Fitting an antibody to a charged and greasy helical surface

How can an antibody cover a patch of hydrocarbon without stranding the charges around it? That was the problem posed by a bacterial DUF86 domain-containing protein, whose helices offered leucine, valine and aromatic side chains among arginines and carboxylates.

The target sequence was: MQRDDSLLLDMLQAARQIREYTAGLQEADFLKSRRDQDAVLLQFTVLGEMAKRVSPEFRNTHPKIPWRKIMGFRNVVVHDYFQVDVHRGWKIASRDIPELIKALEPLVPPESLV

The starting antibody Fv was: VH: QVQLVQSGAEVKKPGSSVKVSCKASGGSLSRQGVSWVRQAPGQGLEWMGWIFRFVDFTNYAQKFQGRVIITADESSNTAYMELNSLKSEDTAVYYCAKGADNPYGFYLNFFLLGFEIWGQGTMVTVSS VL: DIVLTQTPLSLPVSLGDQASISCRSSQSLVDSSGNNYLHWYLQKPGQSPKLLIYKASNRASGVPDRFSGSGSGTDFTLKISRVEAEDLGVYFCSQTLSLFDLTFGAGTKLELK

Here is the predicted structure of the unmutated complex.
């Protein structure tokens, strides 16, 4: 079983990958690009799975992290991929992911960020 | 780097099924996507589908939808491809393949970087 | 499906020649960041494919610099500046634009005259 600190590092790396995939895009670019949508949605499945595996105790004591939103969106992507609201995916990627990165960085070892 | 070792050659009759295994060493398949690709004798390569076991996400090429089942067993670090209702045109070498390992590696890296790691191939011959 | 059309299908060469292989896609393979999801493989007889070039122009690890890839959008080229005996075999282009549609070109056989 993976420990919470290792899961948080994995979440941070997935979140950073979403940031990289959306860097320099406007919403219109993302909505036109199935490739960019696929790349971002795939990373949301990884992010949400990691969040799901973090202990309930840790999640309850760190409410600034939007656990339900992340885990909920992962479920939609995995189970109903072709019905995914890509507008919602964009909003999470552009609005929530930067704040998630800020919240995760102090929770992981600094050397693992090199 | 992960190495992929596949099960041995098989001879099958039309109408039967085959299940090919792909065992990884040097890393876990559960955090990486695995694709299956086949090649009929003297022909090109044909993607069949992939599994991303970490999130239980599987996808099949339309041509094989309904006939192929791709699974993975985390405890044995092995992926499987089962092809049902075999026909003579299913005679081919079947490969498992994946992208390069990434220490941050929750990706279908073949989606970004192509297939860097291939199994040795499994010949499946379908004949009466 | 995204169709990849390779030309020529057979390319006879002498050792030391420059070789050039074309791959044309039925749809653009470039994303909004300018990345092209077109890859090149070499398959020698009796072997698994080996990745040579990823994302149109990046050499995979251990691939000699006599191999180069170029192109964008729908038109891509693999060049070998000086063909060596170990370069003989079948070259495939491949695209990974979508998670649901991965395709390969039919191959170009690089063979001695």
């Amino acid at each position: 079983m993976q420990r919470d600190d290792s899961l948080l590092l994995d979440m941070l790396q997935a979140a950073r990958q979403i940031r990289e995939y959306t860097a320099g895009l406007q919403e219109a670019d993302f909505l036109k690009s199935r490739r960019d949508q696929d790349a971002v949605l795939l990373q949301f499945t990884v992010l949400g799975e990691m969040a799901k595996r973090v202990s309930p105790e840790f999640r309850n004591t760190h409410p600034k992290i939007p656990w339900r939103k992340i885990m909920g969106f992962r479920n939609v992507v995995v189970h109903d991929y072709f019905q995914v609201d890509v507008h919602r995916g964009w909003k999470i990627a552009s609005r929530d992911i930067p704040e998630l990165i800020k919240a995760l960085e102090p929770l992981v070892p600094p050397e693992s960020l090199v | 780097q992960v190495q992929l070792v596949q099960s041995g050659a098989e001879v099958k009759k039309p109408g039967s099924s085959v299940k090919v295994s792909c065992k990884a060493s040097g890393g876990s398949l559960s955090r990486q996507g695995v694709s299956w690709v086949r090649q009929a004798p003297g022909q090109g390569l044909e993607w069949m589908g992939w599994i991303f076991r970490f999130v239980d996400f599987t996808n099949y090429a339309q041509k094989f939808q309904g006939r192929v089942i791709i699974t993975a067993d985390e405890s044995s670090n092995t992926a499987y491809m089962e092809l049902n209702s075999l026909k003579s045109e299913d005679t081919a070498v079947y490969y498992c393949a994946k992208g390069a390992d990434n220490p941050y590696g929750f990706y279908l890296n073949f989606f970004l970087l192509g297939f860097e790691i291939w199994g040795q191939g499994t010949m499946v011959t379908v004949s009466s | 499906d995204i169709v990849l059309t390779q030309t020529p299908l057979s390319l006879p060469v002498s050792l030391g020649d420059q070789a050039s292989i074309s791959c044309r896609s039925s749809q653009s393979l470039v994303d909004s960041s300018g990345n092209n999801y077109l890859h090149w493989y070499l398959q020698k007889p009796g072997q698994s494919p080996k990745l040579l070039i990823y994302k149109a122009s990046n050499r995979a690890s251990g691939v000699p610099d006599r191999f180069s890839g170029s192109g964008s959008g729908t038109d891509f080229t693999l060049k070998i500046s000086r063909v060596e005996a170990e370069d003989l075999g079948v070259y495939f282009c491949s695209q990974t634009l979508s998670l649901f549609d991965l395709t390969f070109g039919a191959g170009t056989k690089l063979e001695l005259k």

Numbering ran sequentially along each chain. All structures and binding outcomes here were computed, not measured. Each variant was made from the best design so far, the baseline, and compared with it.

We began with heavy-chain F to K at position 106, where the ring lay against target D10 and V46. This was expected to reduce affinity. The lysine found no steady partner, and heavy-chain F111 lost its contacts with target D38 and A39 and its hydrogen bond to R35, suggesting a disturbed loop.

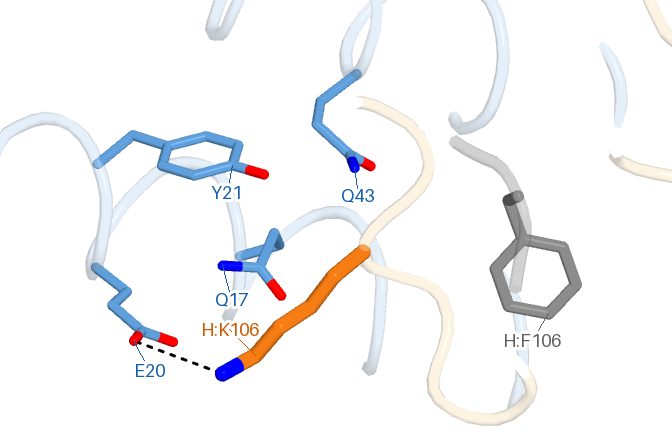
Heavy-chain F to K at position 106 near target Q17, E20, Y21 and Q43, with the old binder overlaid on the new pose, old side chain gray, new orange and target blue. Each close-up shows one of several predicted models, with close polar atoms joined by dashes; the text follows the consensus of the predictions, so the two can differ.

Next came heavy-chain F to Y at position 57, whose ring rested on target Y81. The calculation disfavored it. Tyrosine also reached target L42 and V78, but perhaps brought an unsatisfied hydroxyl into greasy surroundings.

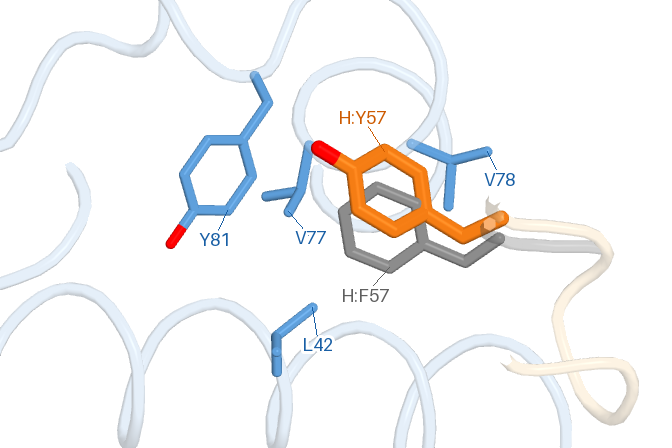
Heavy-chain F to Y at position 57, with target L42, V77, V78 and Y81.

One variant paired heavy-chain L to F at position 108 with F to I at position 111. The leucine had touched target L42, and the ring R35, D38 and A39. Together they were expected to hurt. F108 still met L42, while I111 made no lasting contact, a plausible cost, though neither mutation was isolated.

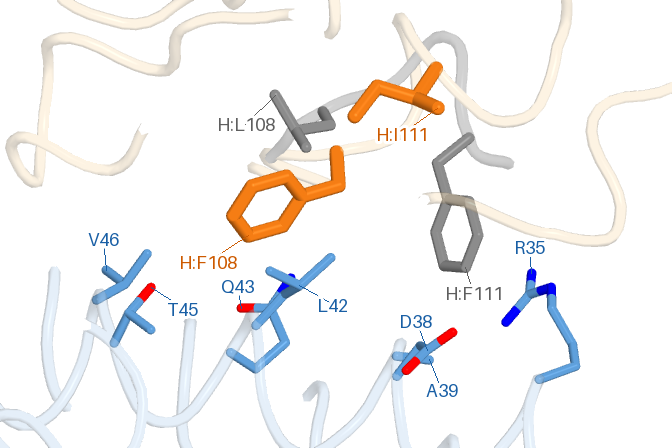
Heavy-chain L to F at position 108 and F to I at position 111, with target R35, D38, A39 and L42.

Heavy-chain F to W at position 57, beside target Y81, was combined with light-chain Y to D at position 37, which lay against target R35. The pair was predicted to be severely damaging. No reliable bound arrangement emerged, so contacts could not explain why.

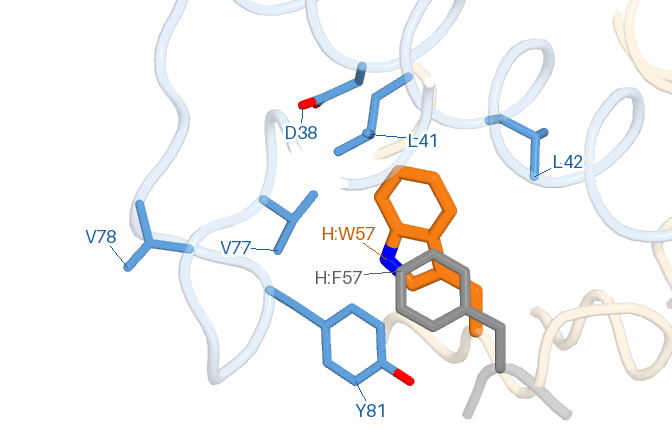
Heavy-chain F to W at position 57, with target L42, V78 and Y81.

Then came light-chain T to W at position 96 and L to M at position 97. Both old residues hydrogen-bonded through their backbones to target R35, and the leucine also leaned on it. This variant was expected to enhance affinity and became the baseline. M97 packed against R35, which W96 only grazed, while heavy-chain F110 gained target L42 and light-chain L99 gained Y81. The benefit may have come from resettling neighboring loops, and belonged to the pair.

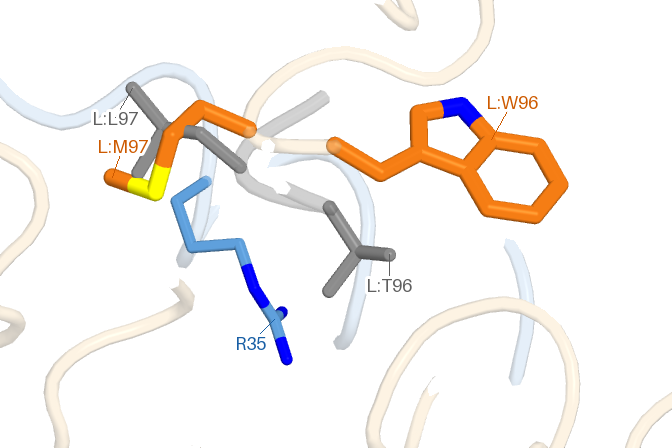
Light-chain T to W at position 96 and L to M at position 97, with target R35.

Heavy-chain F to H at position 54 was tried with F to Y at position 57. The former ring covered target V46, E49, M50 and R53, the latter L42 and Y81. The calculation strongly disfavored them. It settled on no convincing pose, leaving only the suspicion that more polar rings suited this patch poorly.

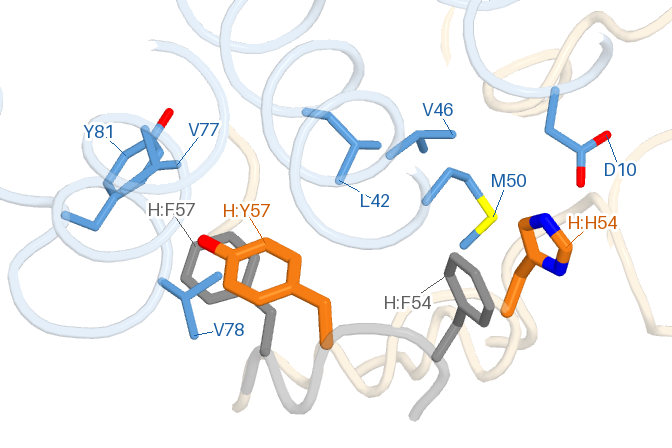
Heavy-chain F to H at position 54 and F to Y at position 57, with target L42, V46, M50 and Y81.

Another variant joined heavy-chain F to N at position 111, over target R35, D38 and A39, with light-chain S to E at position 32, which brushed target L25 and D36. A large reduction in affinity was expected. N111 scarcely reached R35, and E32 lay against target D29. Lost packing and neighboring negative charges could each have contributed.

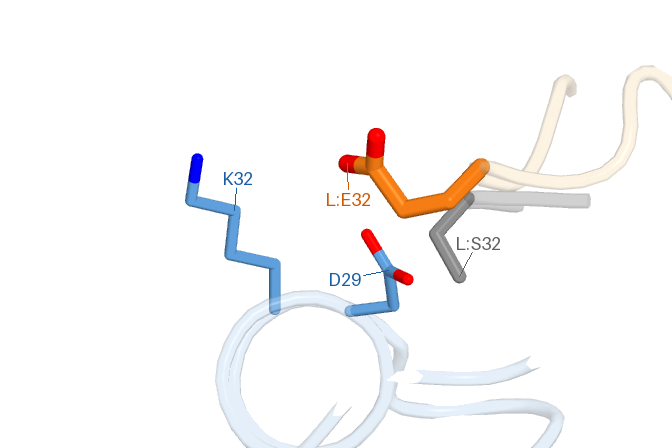
Light-chain S to E at position 32 near target D29 and K32, with the old binder overlaid on the new pose.

Heavy-chain F to M at position 111 altered that same ring over target R35, D38 and A39, by itself. It was predicted to be damaging. Methionine retained only R35, and light-chain M97 lost its packing there. A flexible chain apparently could not replace a broad, flat face.

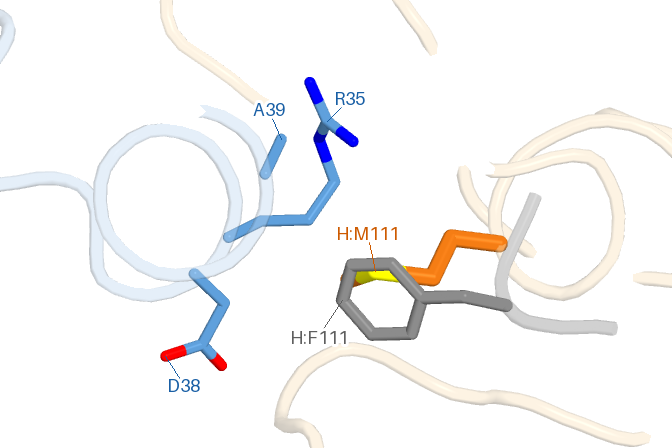
Heavy-chain F to M at position 111, with target R35, D38 and A39.

Heavy-chain F to P at position 52 replaced a ring seated on target L42 and V46. This was expected to hurt badly. There was no trustworthy pose to inspect, but proline could both remove hydrophobic cover and distort the backbone.

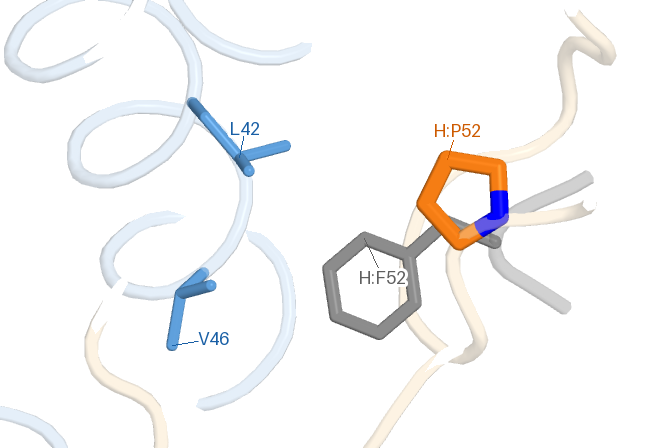
Heavy-chain F to P at position 52, with target L42 and V46.

Heavy-chain F to H at position 54 returned alone, changing the ring against target V46, E49, M50 and R53. It was strongly disfavored by the calculation. Histidine made a backbone hydrogen bond to R53 but packed only on M50. The smaller, more polar ring probably covered too little hydrocarbon.

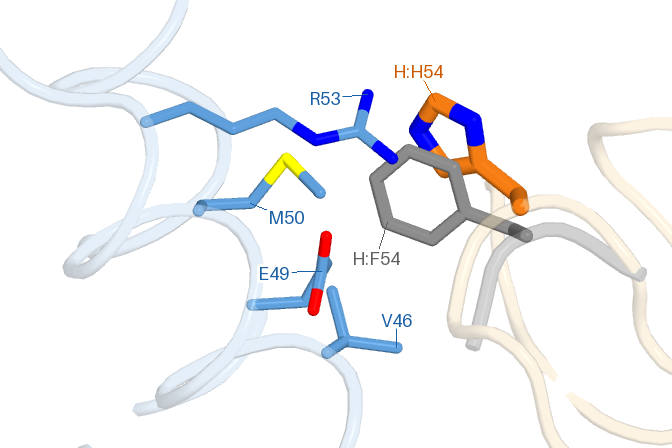
Heavy-chain F to H at position 54, with target V46, E49, M50 and R53.

Light-chain S to T at position 32 changed a residue in glancing contact with target L25 and D36. It was predicted to be tolerated, with no clear gain, so the baseline stood. Threonine hydrogen-bonded to D36, perhaps merely trading one bond with water for another with protein.

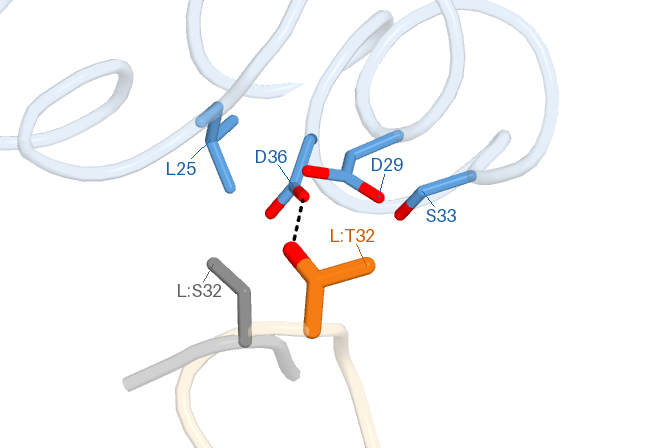
Light-chain S to T at position 32, with target L25, D29, S33 and D36.

Heavy-chain L to G at position 108 removed a side chain resting on target L42. The calculation favored this, and it became the baseline. Glycine only skimmed target L42, Q43 and V46, but heavy-chain Y107 gained a backbone hydrogen bond to Q43. Less bulk and more backbone freedom probably let the loop approach the helix.

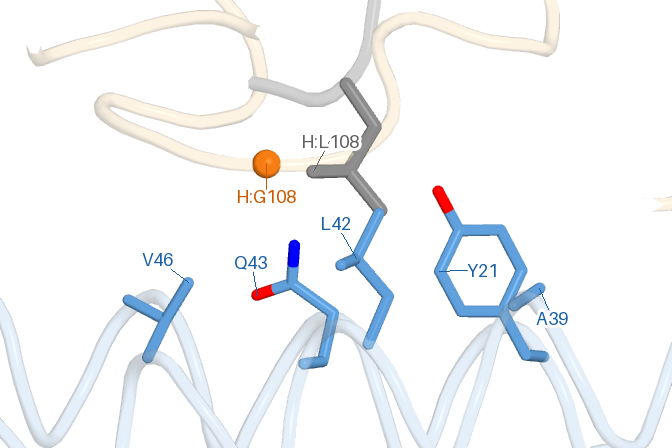
Heavy-chain L to G at position 108, with target L42, Q43 and V46.

Heavy-chain F to Y at position 57 was revisited, the ring now touching target L42, V78 and Y81. It was expected to reduce affinity. Tyrosine kept V78 and Y81 but lost L42, again consistent with an unwelcome hydroxyl.

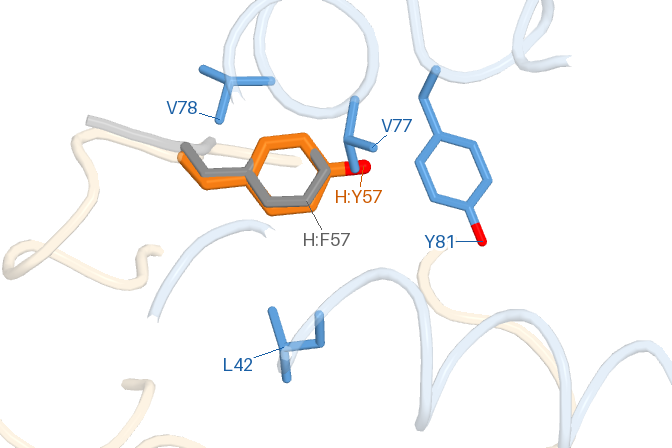
Heavy-chain F to Y at position 57, with target L42, V77, V78 and Y81.

Heavy-chain F to K at position 106 also returned, its ring now contacting just target Q13. This time it was predicted to be advantageous and joined the baseline. Lysine again had no steady partner, so contacts did not explain the gain. Possibly the ring, having left target D10 and V46, had become dispensable, and lysine suited the solvent better.

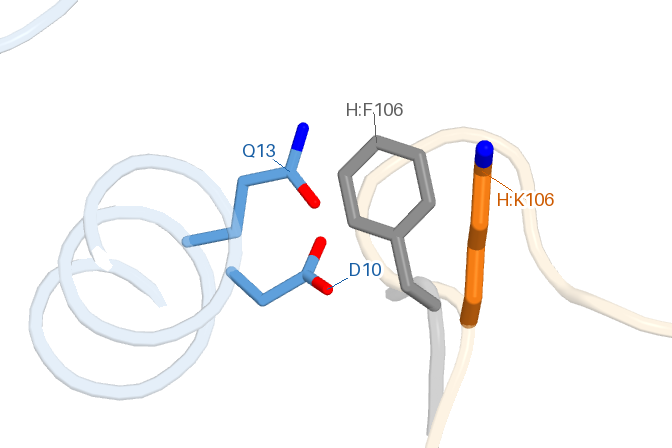
Heavy-chain F to K at position 106, with target D10 and Q13.

Light-chain Y to R at position 37 replaced the ring against target R35. The calculation judged it highly damaging. The new arginine made no stable contact, and heavy-chain V55 and F57 lost target V78. Trading aromatic packing for a like charge beside R35 was a likely cause.

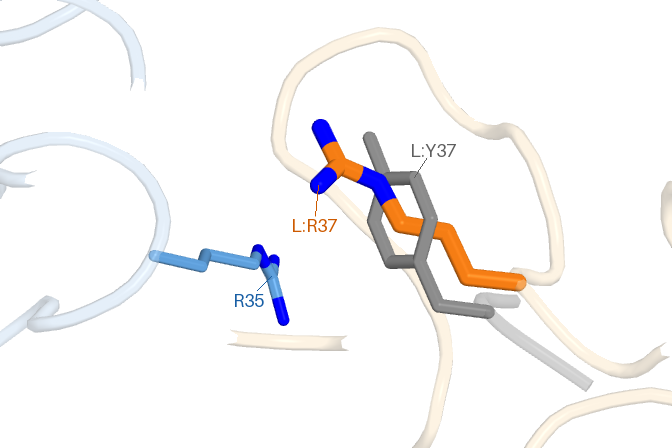
Light-chain Y to R at position 37, with target R35.

Heavy-chain F to Y at position 57, over target L42, V78 and Y81, was paired with heavy-chain L to D at position 113, which had no regular target contact. They were expected to hurt greatly. Y57 hydrogen-bonded to target H79 but left L42 and Y81, D113 sat near the negative target D38, and heavy-chain G108 lost its bond to Q43. Repulsion may have compounded poorer packing.

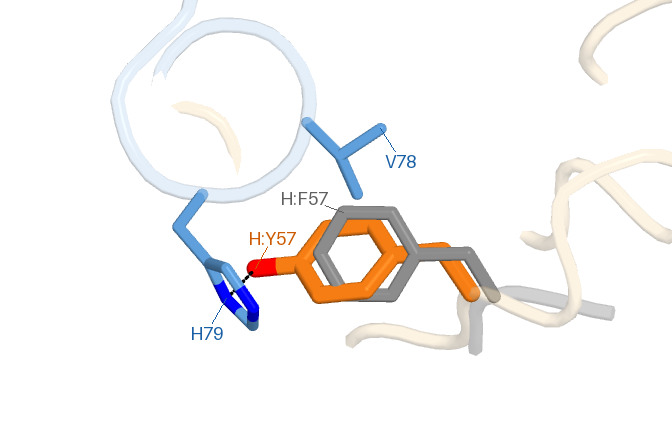
Heavy-chain F to Y at position 57 near target V78 and H79, with the old binder overlaid on the new pose.

The best design thus carried light-chain W96 and M97 with heavy-chain K106 and G108. The calculation favored it far above the start and placed its interface with confidence.

Its sequence was: VH: QVQLVQSGAEVKKPGSSVKVSCKASGGSLSRQGVSWVRQAPGQGLEWMGWIFRFVDFTNYAQKFQGRVIITADESSNTAYMELNSLKSEDTAVYYCAKGADNPYGKYGNFFLLGFEIWGQGTMVTVSS VL: DIVLTQTPLSLPVSLGDQASISCRSSQSLVDSSGNNYLHWYLQKPGQSPKLLIYKASNRASGVPDRFSGSGSGTDFTLKISRVEAEDLGVYFCSQWMSLFDLTFGAGTKLELK

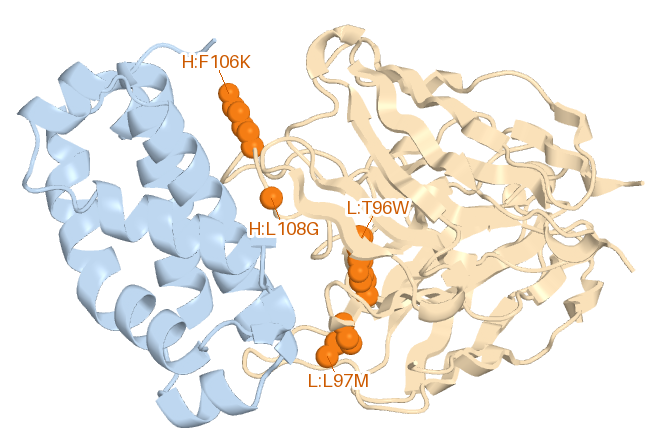
The final complex, target pale blue and binder pale orange, with side chains differing from the start as orange spheres.

What did this target want? The predictions favored phenylalanines at heavy-chain positions 52, 54 and 57, covering target L42, V46, M50, V78 and Y81. Around target R35 they favored the aromatic faces of heavy-chain F111 and light-chain Y37, with light-chain W96 and M97 together, both bonding through their backbones. Near target Q43 they preferred glycine at heavy-chain position 108, while lysine at 106 was favored only in the remodeled setting. Serine or threonine served at light-chain position 32. The predictions argued against polar rings or proline on the greasy patch, against losing the ring at heavy-chain position 111, and against positive charge beside target R35 or, less certainly, negative charge beside target D29 and D38.